Redesigning a nanobody against a Zn-ribbon OB-fold protein

The target was a Zn-ribbon domain-containing OB-fold protein from Pseudomonadota; the sequence used may be one domain of it. The binder was a nanobody, a single antibody domain that reaches its target mainly through three loops, CDR1, CDR2 and CDR3. The site posed a mixed chemical problem. Nonpolar strand residues lay beside loops rich in proline and aromatic rings, with charged and polar groups among them. A binder had to cover the nonpolar surface without burying unpaired charge, and still satisfy the polar groups nearby. The structures and verdicts below were all predicted by computer; nothing was measured.

Target sequence: MQHATLPHPVPTPLSQPFWDGCRRRQITLQRCDDCGRFRFYPCEACPYCRSRDCTWTEIDARGTVYSWIIVRRSVDAVWQARAPYIAGIIELDIQKGLLIPAIVIDCPVDSVRAGMPVEVTFEQTDASTVVPRWRPVS

Starting nanobody: QVQLQESGGGLVQAGGSLRLSCAASGNIFIGNPMGWYRQAPGKEREFVAGIFVIQTYYADSVKGRFTISRDNAKNTVYLQMNSLKPEDTAVYYCAAYDFFEQKTYWGQGTQVTVSS

Predicted starting complex, target first:
Amino acid sequence: MQHATLPHPVPTPLSQPFWDGCRRRQITLQRCDDCGRFRFYPCEACPYCRSRDCTWTEIDARGTVYSWIIVRRSVDAVWQARAPYIAGIIELDIQKGLLIPAIVIDCPVDSVRAGMPVEVTFEQTDASTVVPRWRPVS
Amino acid sequence: QVQLQESGGGLVQAGGSLRLSCAASGNIFIGNPMGWYRQAPGKEREFVAGIFVIQTYYADSVKGRFTISRDNAKNTVYLQMNSLKPEDTAVYYCAAYDFFEQKTYWGQGTQVTVSS
Repeated sequence: MQHATLPHPVPTPLSQPFWDGCRRRQITLQRCDDCGRFRFYPCEACPYCRSRDCTWTEIDARGTVYSWIIVRRSVDAVWQARAPYIAGIIELDIQKGLLIPAIVIDCPVDSVRAGMPVEVTFEQTDASTVVPRWRPVS
Repeated sequence: QVQLQESGGGLVQAGGSLRLSCAASGNIFIGNPMGWYRQAPGKEREFVAGIFVIQTYYADSVKGRFTISRDNAKNTVYLQMNSLKPEDTAVYYCAAYDFFEQKTYWGQGTQVTVSS
């Protein structure tokens, strides 16, 4: 079994509060206790001020599409069954430059655009796993 | 169908510099964190440097000597390695992470050898 070792969202002791938040249907991010800035990819030290003190904080998860690709082919059979789908990055409204990876749903793949407003929704994928999805606001 | 191709490895004297490149193809874009790992003989693969959009991350052992950067137009990540030491000798692997598949993609690796 290959575990990701980049600054990564795979459930580890460091990332577990994010996934626990998803099970409560909340987006929960690290907020630096010293500078107050939020970050997405879990890390022990704040990339802005180097503090090691943070509080996991539930946030208002609205944002806009920053970047995306349309995935038409995937080697993963589960994801191939969902193709074509939009794999994107959302810039969250609460903080400029706060970027989160996203699957954008309920949107024709040819209509997605930079700056498109989106909101979070949650998908239960099995008995214990809830993941975020993002859909156009309208 | 994600493919990662490393280049730029080789033999260099201690104190020298090398620049590694990793070209990505397939469903890899700026939203996939990318980075470099290395593995010396008999050791576990270890993180070296990573980049997500504009944020960079470094192992303590390379901070100040190595710089990671990304050219989005070429879908290529670079590792500039300065002030090389014999303990930097390893096979260097490019990696890309897909958050939704929860899967790491690996390149074939490129050998870096630092002679004293």

Residues are numbered sequentially along each chain, not by an antibody scheme. In the starting model, CDR1 residue F29 packed against target residues W68, I69, A87, G88 and I89. CDR2 residue F52 met Y41 and L99. In CDR3, F99 packed on F18, W19, F40 and P101, F100 packed on P101, A102 and I103, and E101 hydrogen-bonded to S74. Binder framework residue K63 sat near target R50, a pairing of like charges.

1. If I had to sum up G31S/Y57W/Y97W/F99Y in a word, the prediction would be: worse. The mutations spanned all three CDRs. Y97 had packed on target P9 and V10, but W97 made only slight contact with Y41. Y99 kept W19, F40 and P101 but lost F18, while W57 gained packing on Y41 and C43. The pose shifted, and F29 lost W68, G88 and I89. That loss of nonpolar contact probably mattered, though the four mutations cannot be separated. The starting design remained the current lead.

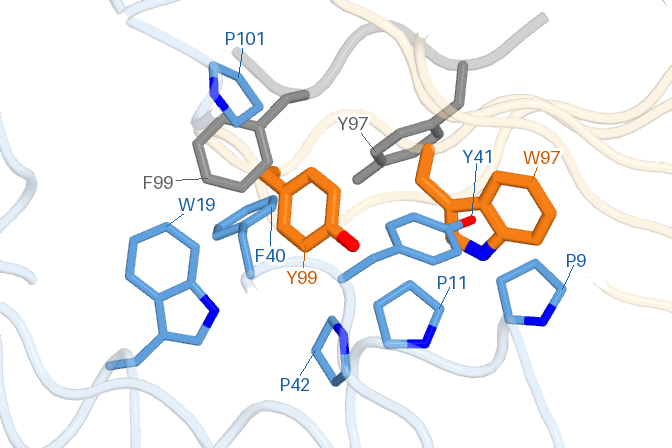
Close-up of F99Y and Y97W near target residues W19, F40, Y41 and P101, with the old side chains gray, the new ones orange and the target's residues blue. Throughout, dashed lines are the polar contacts of just the one model drawn; the text follows the consensus of the predictions, so the two can differ.

2. P33I, in CDR1, was predicted to enhance affinity. P33 had packed on target Y41; I33 packed on both Y41 and P9. The pose shifted, and two neighbors traded roles: I30 gained W68, I69 and A87, while F29 gave up W68, I69 and G88. As the only mutation, P33I can take the credit, and the likely reason is that isoleucine's larger nonpolar side chain suited this proline and tyrosine surface. This design became the current lead.

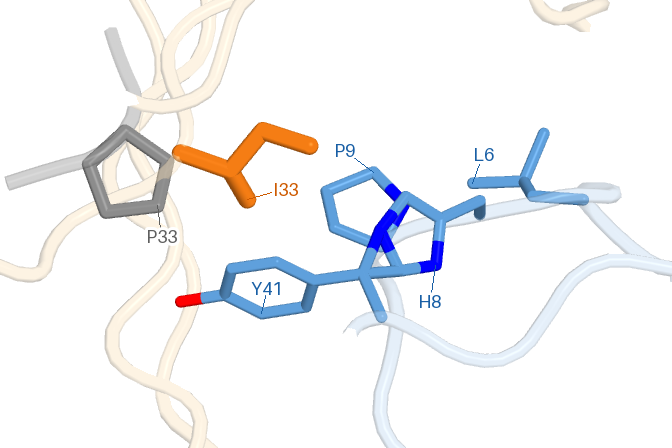
Close-up of P33I with target residues L6, H8, P9 and Y41.

3. Mutant: N27R; predicted classification: affinity-reducing. Residue 27 sits in CDR1, where N27 had only brushed target R73. R27 packed on V71, but other contacts disappeared: the salt bridge from binder D60 to target R50, the hydrogen bond from the G31 backbone to Y41, and I30's packing on A87. One new nonpolar contact probably did not repay those losses. The current lead stayed as it was.

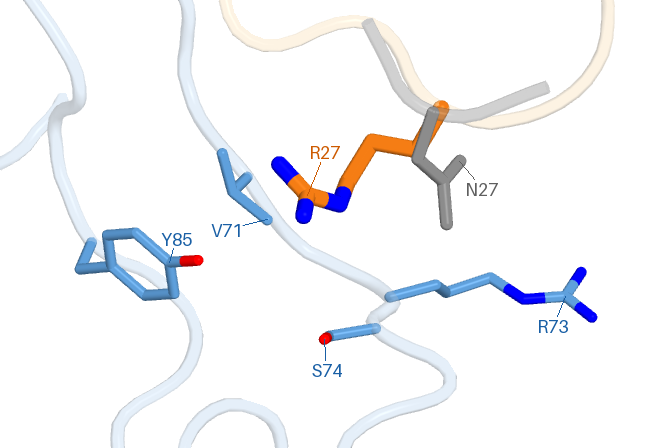
Close-up of N27R with target residues V71, R73, S74 and Y85.

4. If I had to sum up F29L/I33T/I54P/F99Y in a word, the prediction would be: far worse. In the current lead, F29 packed on target A87, I33 on P9 and Y41, and F99 on S15, F18, W19, F40, Y41 and P42, while I54 lightly touched Y66 and L99. The variant gave no reliable placement on the target, so there were no new contacts to compare. Three of the four mutations made a nonpolar side chain smaller or more polar, which may have weakened the interface, but none can be blamed alone. The lead was kept.

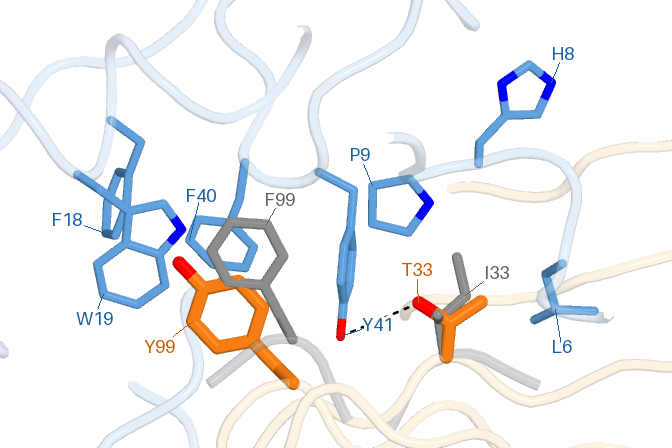
Close-up of F99Y and I33T with target residues P9, F18, W19, F40 and Y41.

5. Y57D/F99Y/F100L/Q102M seemed, by prediction, to diminish affinity. In CDR2, D57 exchanged packing on target C43 and P47 for packing on Y41. In CDR3, Y99 kept F18, W19 and F40 and gained P101, but lost S15, Y41 and P42. L100 moved from F18, W19, P101 and P132 to A102 and I103, and M102 gained H8, P9 and W19. I30 lost I69 and A87. The losses may have outweighed the gains, but the group does not show which mutation did the harm. The lead did not change.

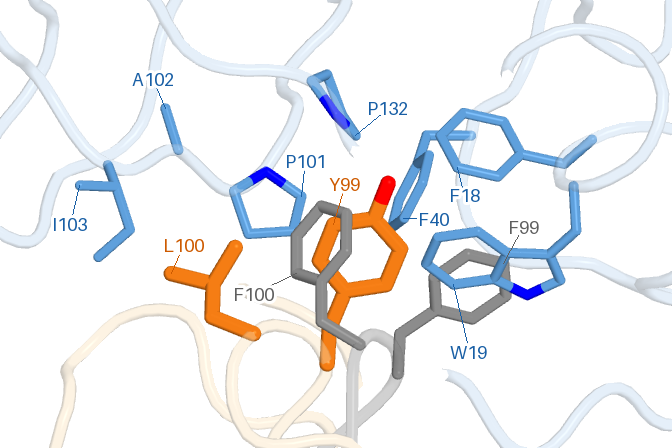
Close-up of F99Y and F100L with target residues F18, W19, F40, P101, A102 and I103.

6. Mutant: I30D/Y58H/Y97M/F100E; predicted classification: strongly affinity-reducing. I30 had packed on target W68, I69, A87, G88 and I89, Y97 on P9, P11 and Y41, and F100 on F18, W19, P101 and P132; Y58 only grazed R50. The model found no dependable pose for the variant. Two of the mutations placed acidic groups where nonpolar side chains had packed, a plausible cause that the set does not isolate. The earlier lead carried forward.

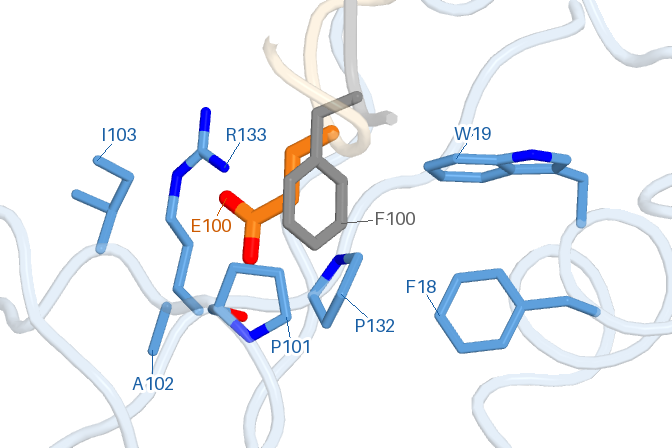
Close-up of F100E with target residues F18, W19, P101, A102, I103 and P132.

7. If I had to sum up Y97N in a word, the prediction would be: worse. In CDR3, Y97 had packed on target P9, P11 and Y41. N97 still packed on P9 and formed a hydrogen bond with Y41, but lost the rest of that packing. I30 also lost A87, and the G31 backbone lost its hydrogen bond to Y41. The likely reason is that one polar contact did not replace the aromatic ring. The lead held its place.

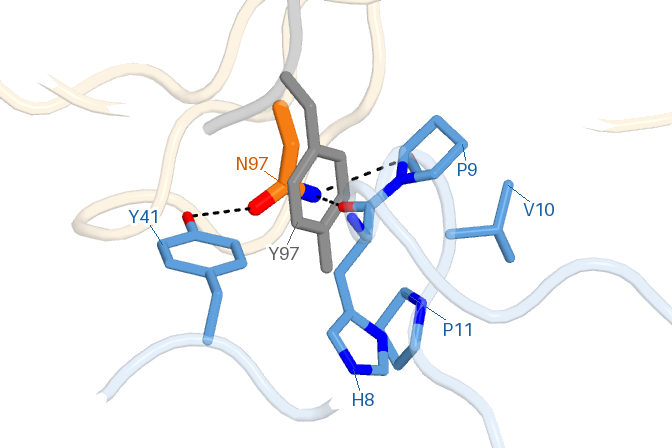
Close-up of Y97N with target residues H8, P9, V10, P11 and Y41.

8. F52L, in CDR2, was predicted to diminish affinity strongly. F52 had packed on target Y41, I89, L99, I100 and P101, whereas L52 only lightly touched F40, L99 and P101. Binder Q55 also lost its hydrogen bond to Y48. In this design, leucine's smaller side chain probably left too much of the nonpolar surface uncovered. The lead was unchanged.

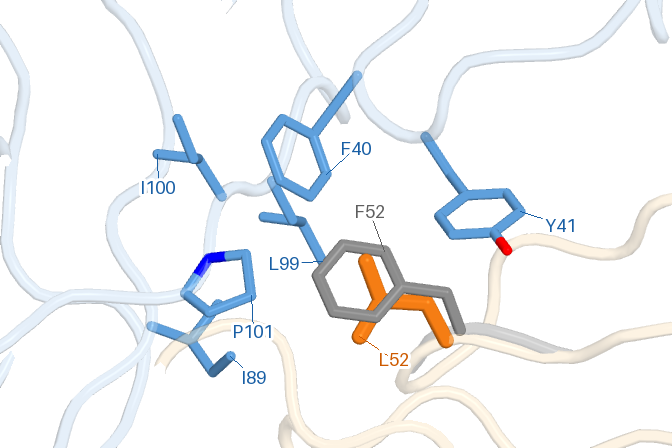
Close-up of F52L with target residues F40, Y41, I89, L99, I100 and P101.

9. Mutant: F29Y/Y58F/F99R/F100L; predicted classification: strongly affinity-reducing. In the lead, F29 packed on target A87, F99 on the F18, W19, F40 and Y41 region, and F100 on F18, W19, P101 and P132, with Y58 just reaching R50. No trustworthy pose emerged for the variant. Putting arginine's charge at position 99, among aromatic rings, is a possible cause, but three other mutations came with it. The lead remained in place.

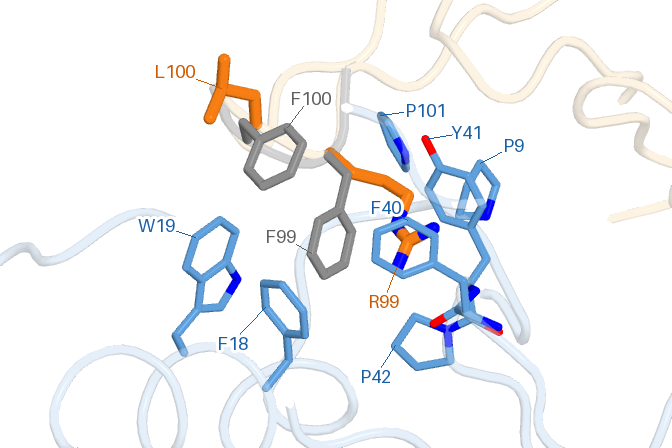
Close-up of F100L and F99R, with the variant laid onto the earlier design's pose, near target residues F18, W19, F40, Y41 and P101.

10. If I had to sum up G31L/F52Y/F99Y in a word, the prediction would be: far worse. L31 gained packing on target A87, G88 and I89, but the backbone hydrogen bond from G31 to Y41 was gone. Y52 kept I89, L99 and P101 while losing Y41 and I100. Y99 gained P101 but lost S15, Y41 and P42, and I30 lost A87 and I89. With so much packing retained, the contacts do not fully explain so large a drop. The lead stood.

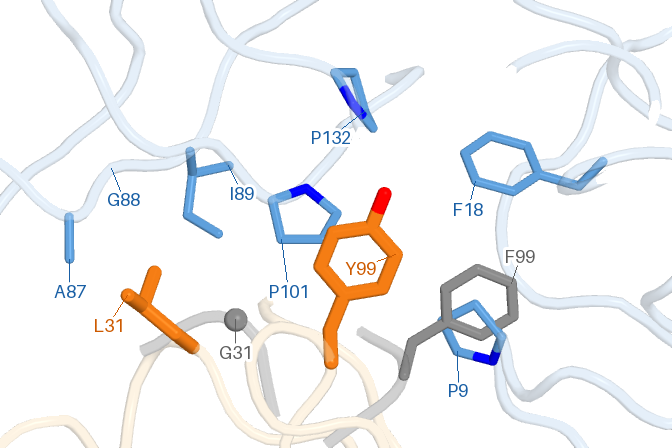
Close-up of F99Y and G31L with target residues P9, F18, A87, G88, I89 and P101.

11. F99R, in CDR3, was predicted to diminish affinity strongly. F99 had packed on target S15, F18, W19, F40, Y41 and P42. The variant adopted a different pose, in which R99 packed only on Y41. Since this mutation was made alone, the loss can be assigned to it; a charged side chain was probably a poor substitute for phenylalanine on this largely nonpolar surface. The lead survived.

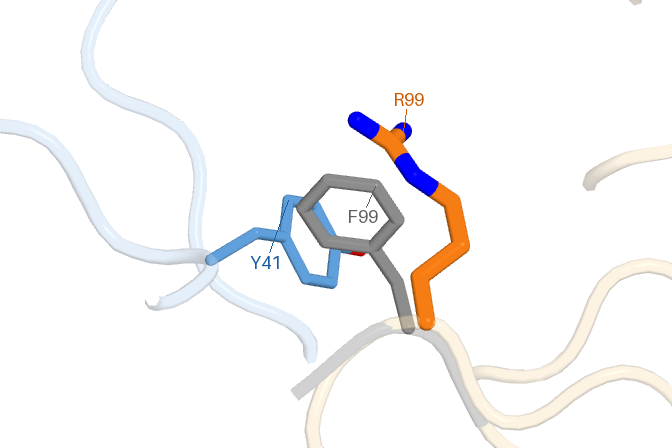
Close-up of F99R, with the old binder laid onto the new pose, near target residue Y41.

12. Mutant: N32R/Y57H/F99Q; predicted classification: strongly affinity-reducing. R32 made no lasting contact with the target, where N32 had only grazed Y41. H57 kept target C43 and P47 and added Y41. Q99, however, only skimmed W19, F40 and P101, and I30 lost W68, I69 and A87. Replacing an aromatic ring with a polar side chain at 99 probably contributed, though this group cannot prove it. The same lead went on.

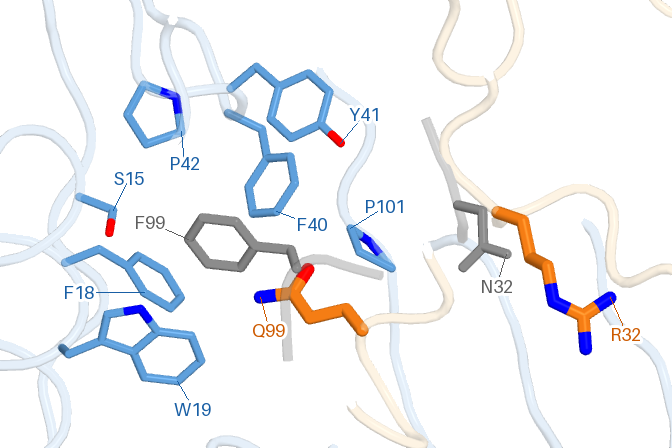
Close-up of F99Q and N32R with target residues F18, W19, F40, Y41 and P101.

13. If I had to sum up F52L/T56N/Y57L in a word, the prediction would be: far worse. All three mutations were in CDR2. F52 had packed on target Y41, I89, L99, I100 and P101, Y57 on C43 and P47, and T56 had touched P47 only lightly. The variant had no dependable pose. Loss of two aromatic rings may have been responsible, and F52L had already scored badly alone, but the shares of Y57L and T56N are unknown. The lead was retained.

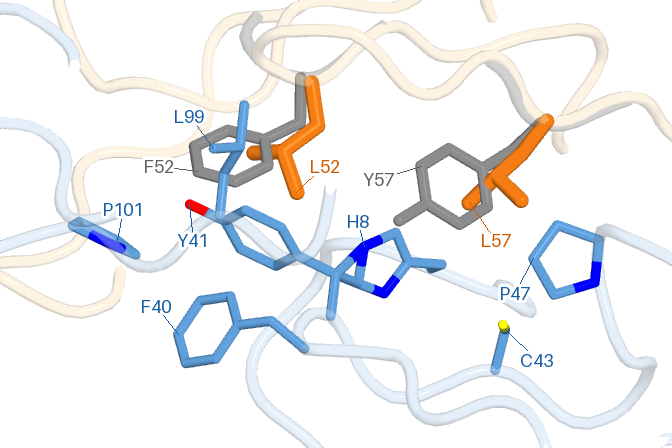
Close-up of F52L and Y57L, with the variant laid onto the earlier design's pose, near target residues F40, Y41, C43, P47, L99 and P101.

14. F100Y/Q102E/T104E, all in CDR3, seemed, by prediction, to enhance affinity. Y100 packed on target A87, G88, P101, A102 and I103, and its side chain hydrogen-bonded to the backbone of G88. E104 formed a hydrogen bond with H8, while E102 made no stable contact. The pose shifted, with F29 gaining S67, W68 and I69 as I30 lost W68, I69 and A87. Tyrosine's pairing of an aromatic ring with a polar group is a likely benefit, but the three mutations were not separated. This design became the current lead.

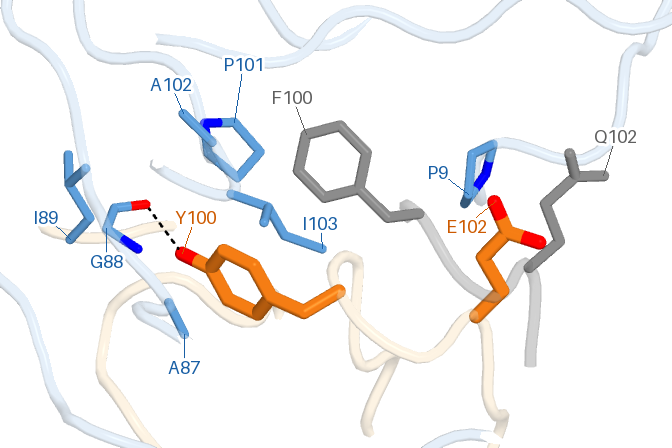
Close-up of F100Y and Q102E, with the old binder laid onto the new pose, near target residues A87, G88, P101, A102 and I103.

15. Mutant: F29Y/Y58F/Y100D; predicted classification: strongly affinity-reducing. Y29 kept target I69 and gained A87, but lost S67, W68, G88 and I89. D100 only touched P101, A102 and I103, and its hydrogen bond to the G88 backbone was gone. Binder E101 lost its hydrogen bonds to S74 and Y85, while residue 58 had no steady contact before or after. Swapping an aromatic side chain for a small, charged one at 100 probably hurt, although F29Y may have shared the blame. The lead was not replaced.

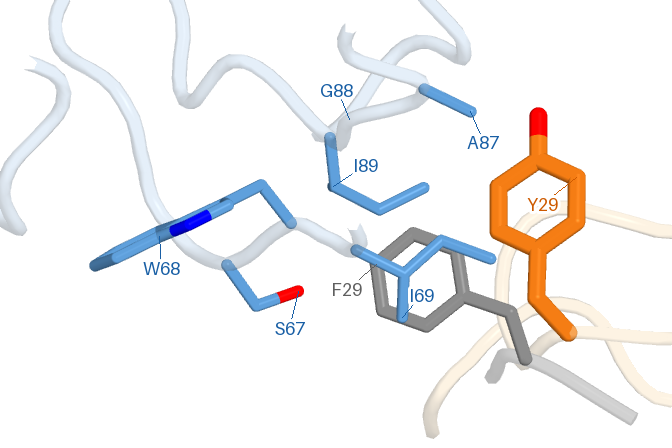
Close-up of F29Y with target residues S67, W68, I69, A87, G88 and I89.

16. If I had to sum up N27R/N32F/F52L/E102L in a word, the prediction would be: better. R27 lightly touched target I69, F32 made no steady contact, and L102 brushed P9, W19 and V131. L52 kept F40 and P101 but lost L99 and I100. Y57 gained a hydrogen bond to the F40 backbone, and K63 no longer sat in a like-charge clash with R50. These modest changes do not clearly explain the gain, nor why N27R and F52L, each unfavorable alone in an earlier lead, were accepted here. This design became the current lead.

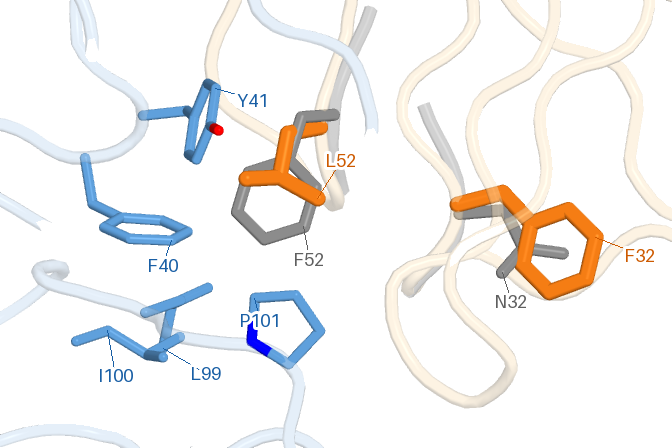
Close-up of F52L and N32F with target residues F40, Y41, L99, I100 and P101.

That last lead was the best design overall, and it was predicted to be far better than the starting nanobody.

Final nanobody: QVQLQESGGGLVQAGGSLRLSCAASGRIFIGFIMGWYRQAPGKEREFVAGILVIQTYYADSVKGRFTISRDNAKNTVYLQMNSLKPEDTAVYYCAAYDFYELKEYWGQGTQVTVSS

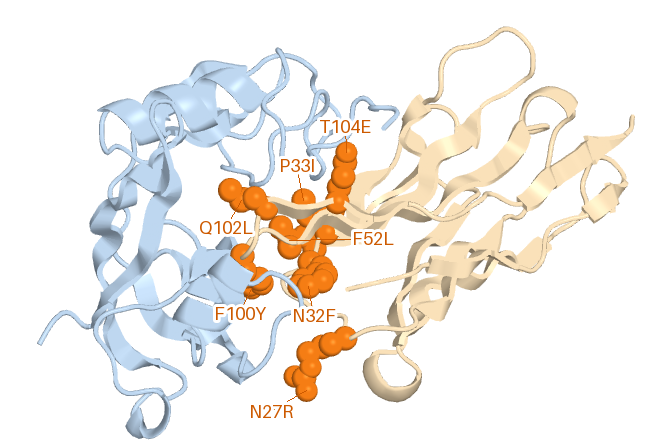
The whole final complex, with the target pale blue, the binder pale orange and the side chains that differ from the start shown as orange spheres.

What this target wants from a binder

The predictions favored a broad nonpolar interface with a few well-placed polar contacts. Position 99 most clearly called for phenylalanine, facing target F40, Y41 and P101 in the final model: arginine alone was strongly unfavorable, and tyrosine and glutamine appeared only in losing groups. Position 97 favored tyrosine, next to H8 and P9. Asparagine alone was worse there, while tryptophan and methionine failed only in company.

Position 33 favored isoleucine over proline, against P7 and Y41. Position 100 appeared to suit tyrosine, which could pack on A87, P101, A102 and I103 and also hydrogen-bond to the G88 backbone. Leucine, glutamate and aspartate there all belonged to losing groups. At 29 and 30, keeping phenylalanine and isoleucine against W68, I69 and I89 was the safer course, though their replacements were never tested alone. The same caution applies to tyrosine at 57, near C43 and P47.

Position 52 needed a nonpolar side chain, but its best size depended on the rest of the design: leucine was strongly unfavorable alone, yet was part of the final improvement. Arginine at 27 showed a similar dependence on context.

Charge seemed best kept at the polar edge. In the final model, binder D60 paired with target R52, K103 paired with D76, and E101 hydrogen-bonded to S74 and Y85, although none of these three was mutated. The main thing to avoid was charge in place of the aromatic side chains at the center, shown most directly by F99R.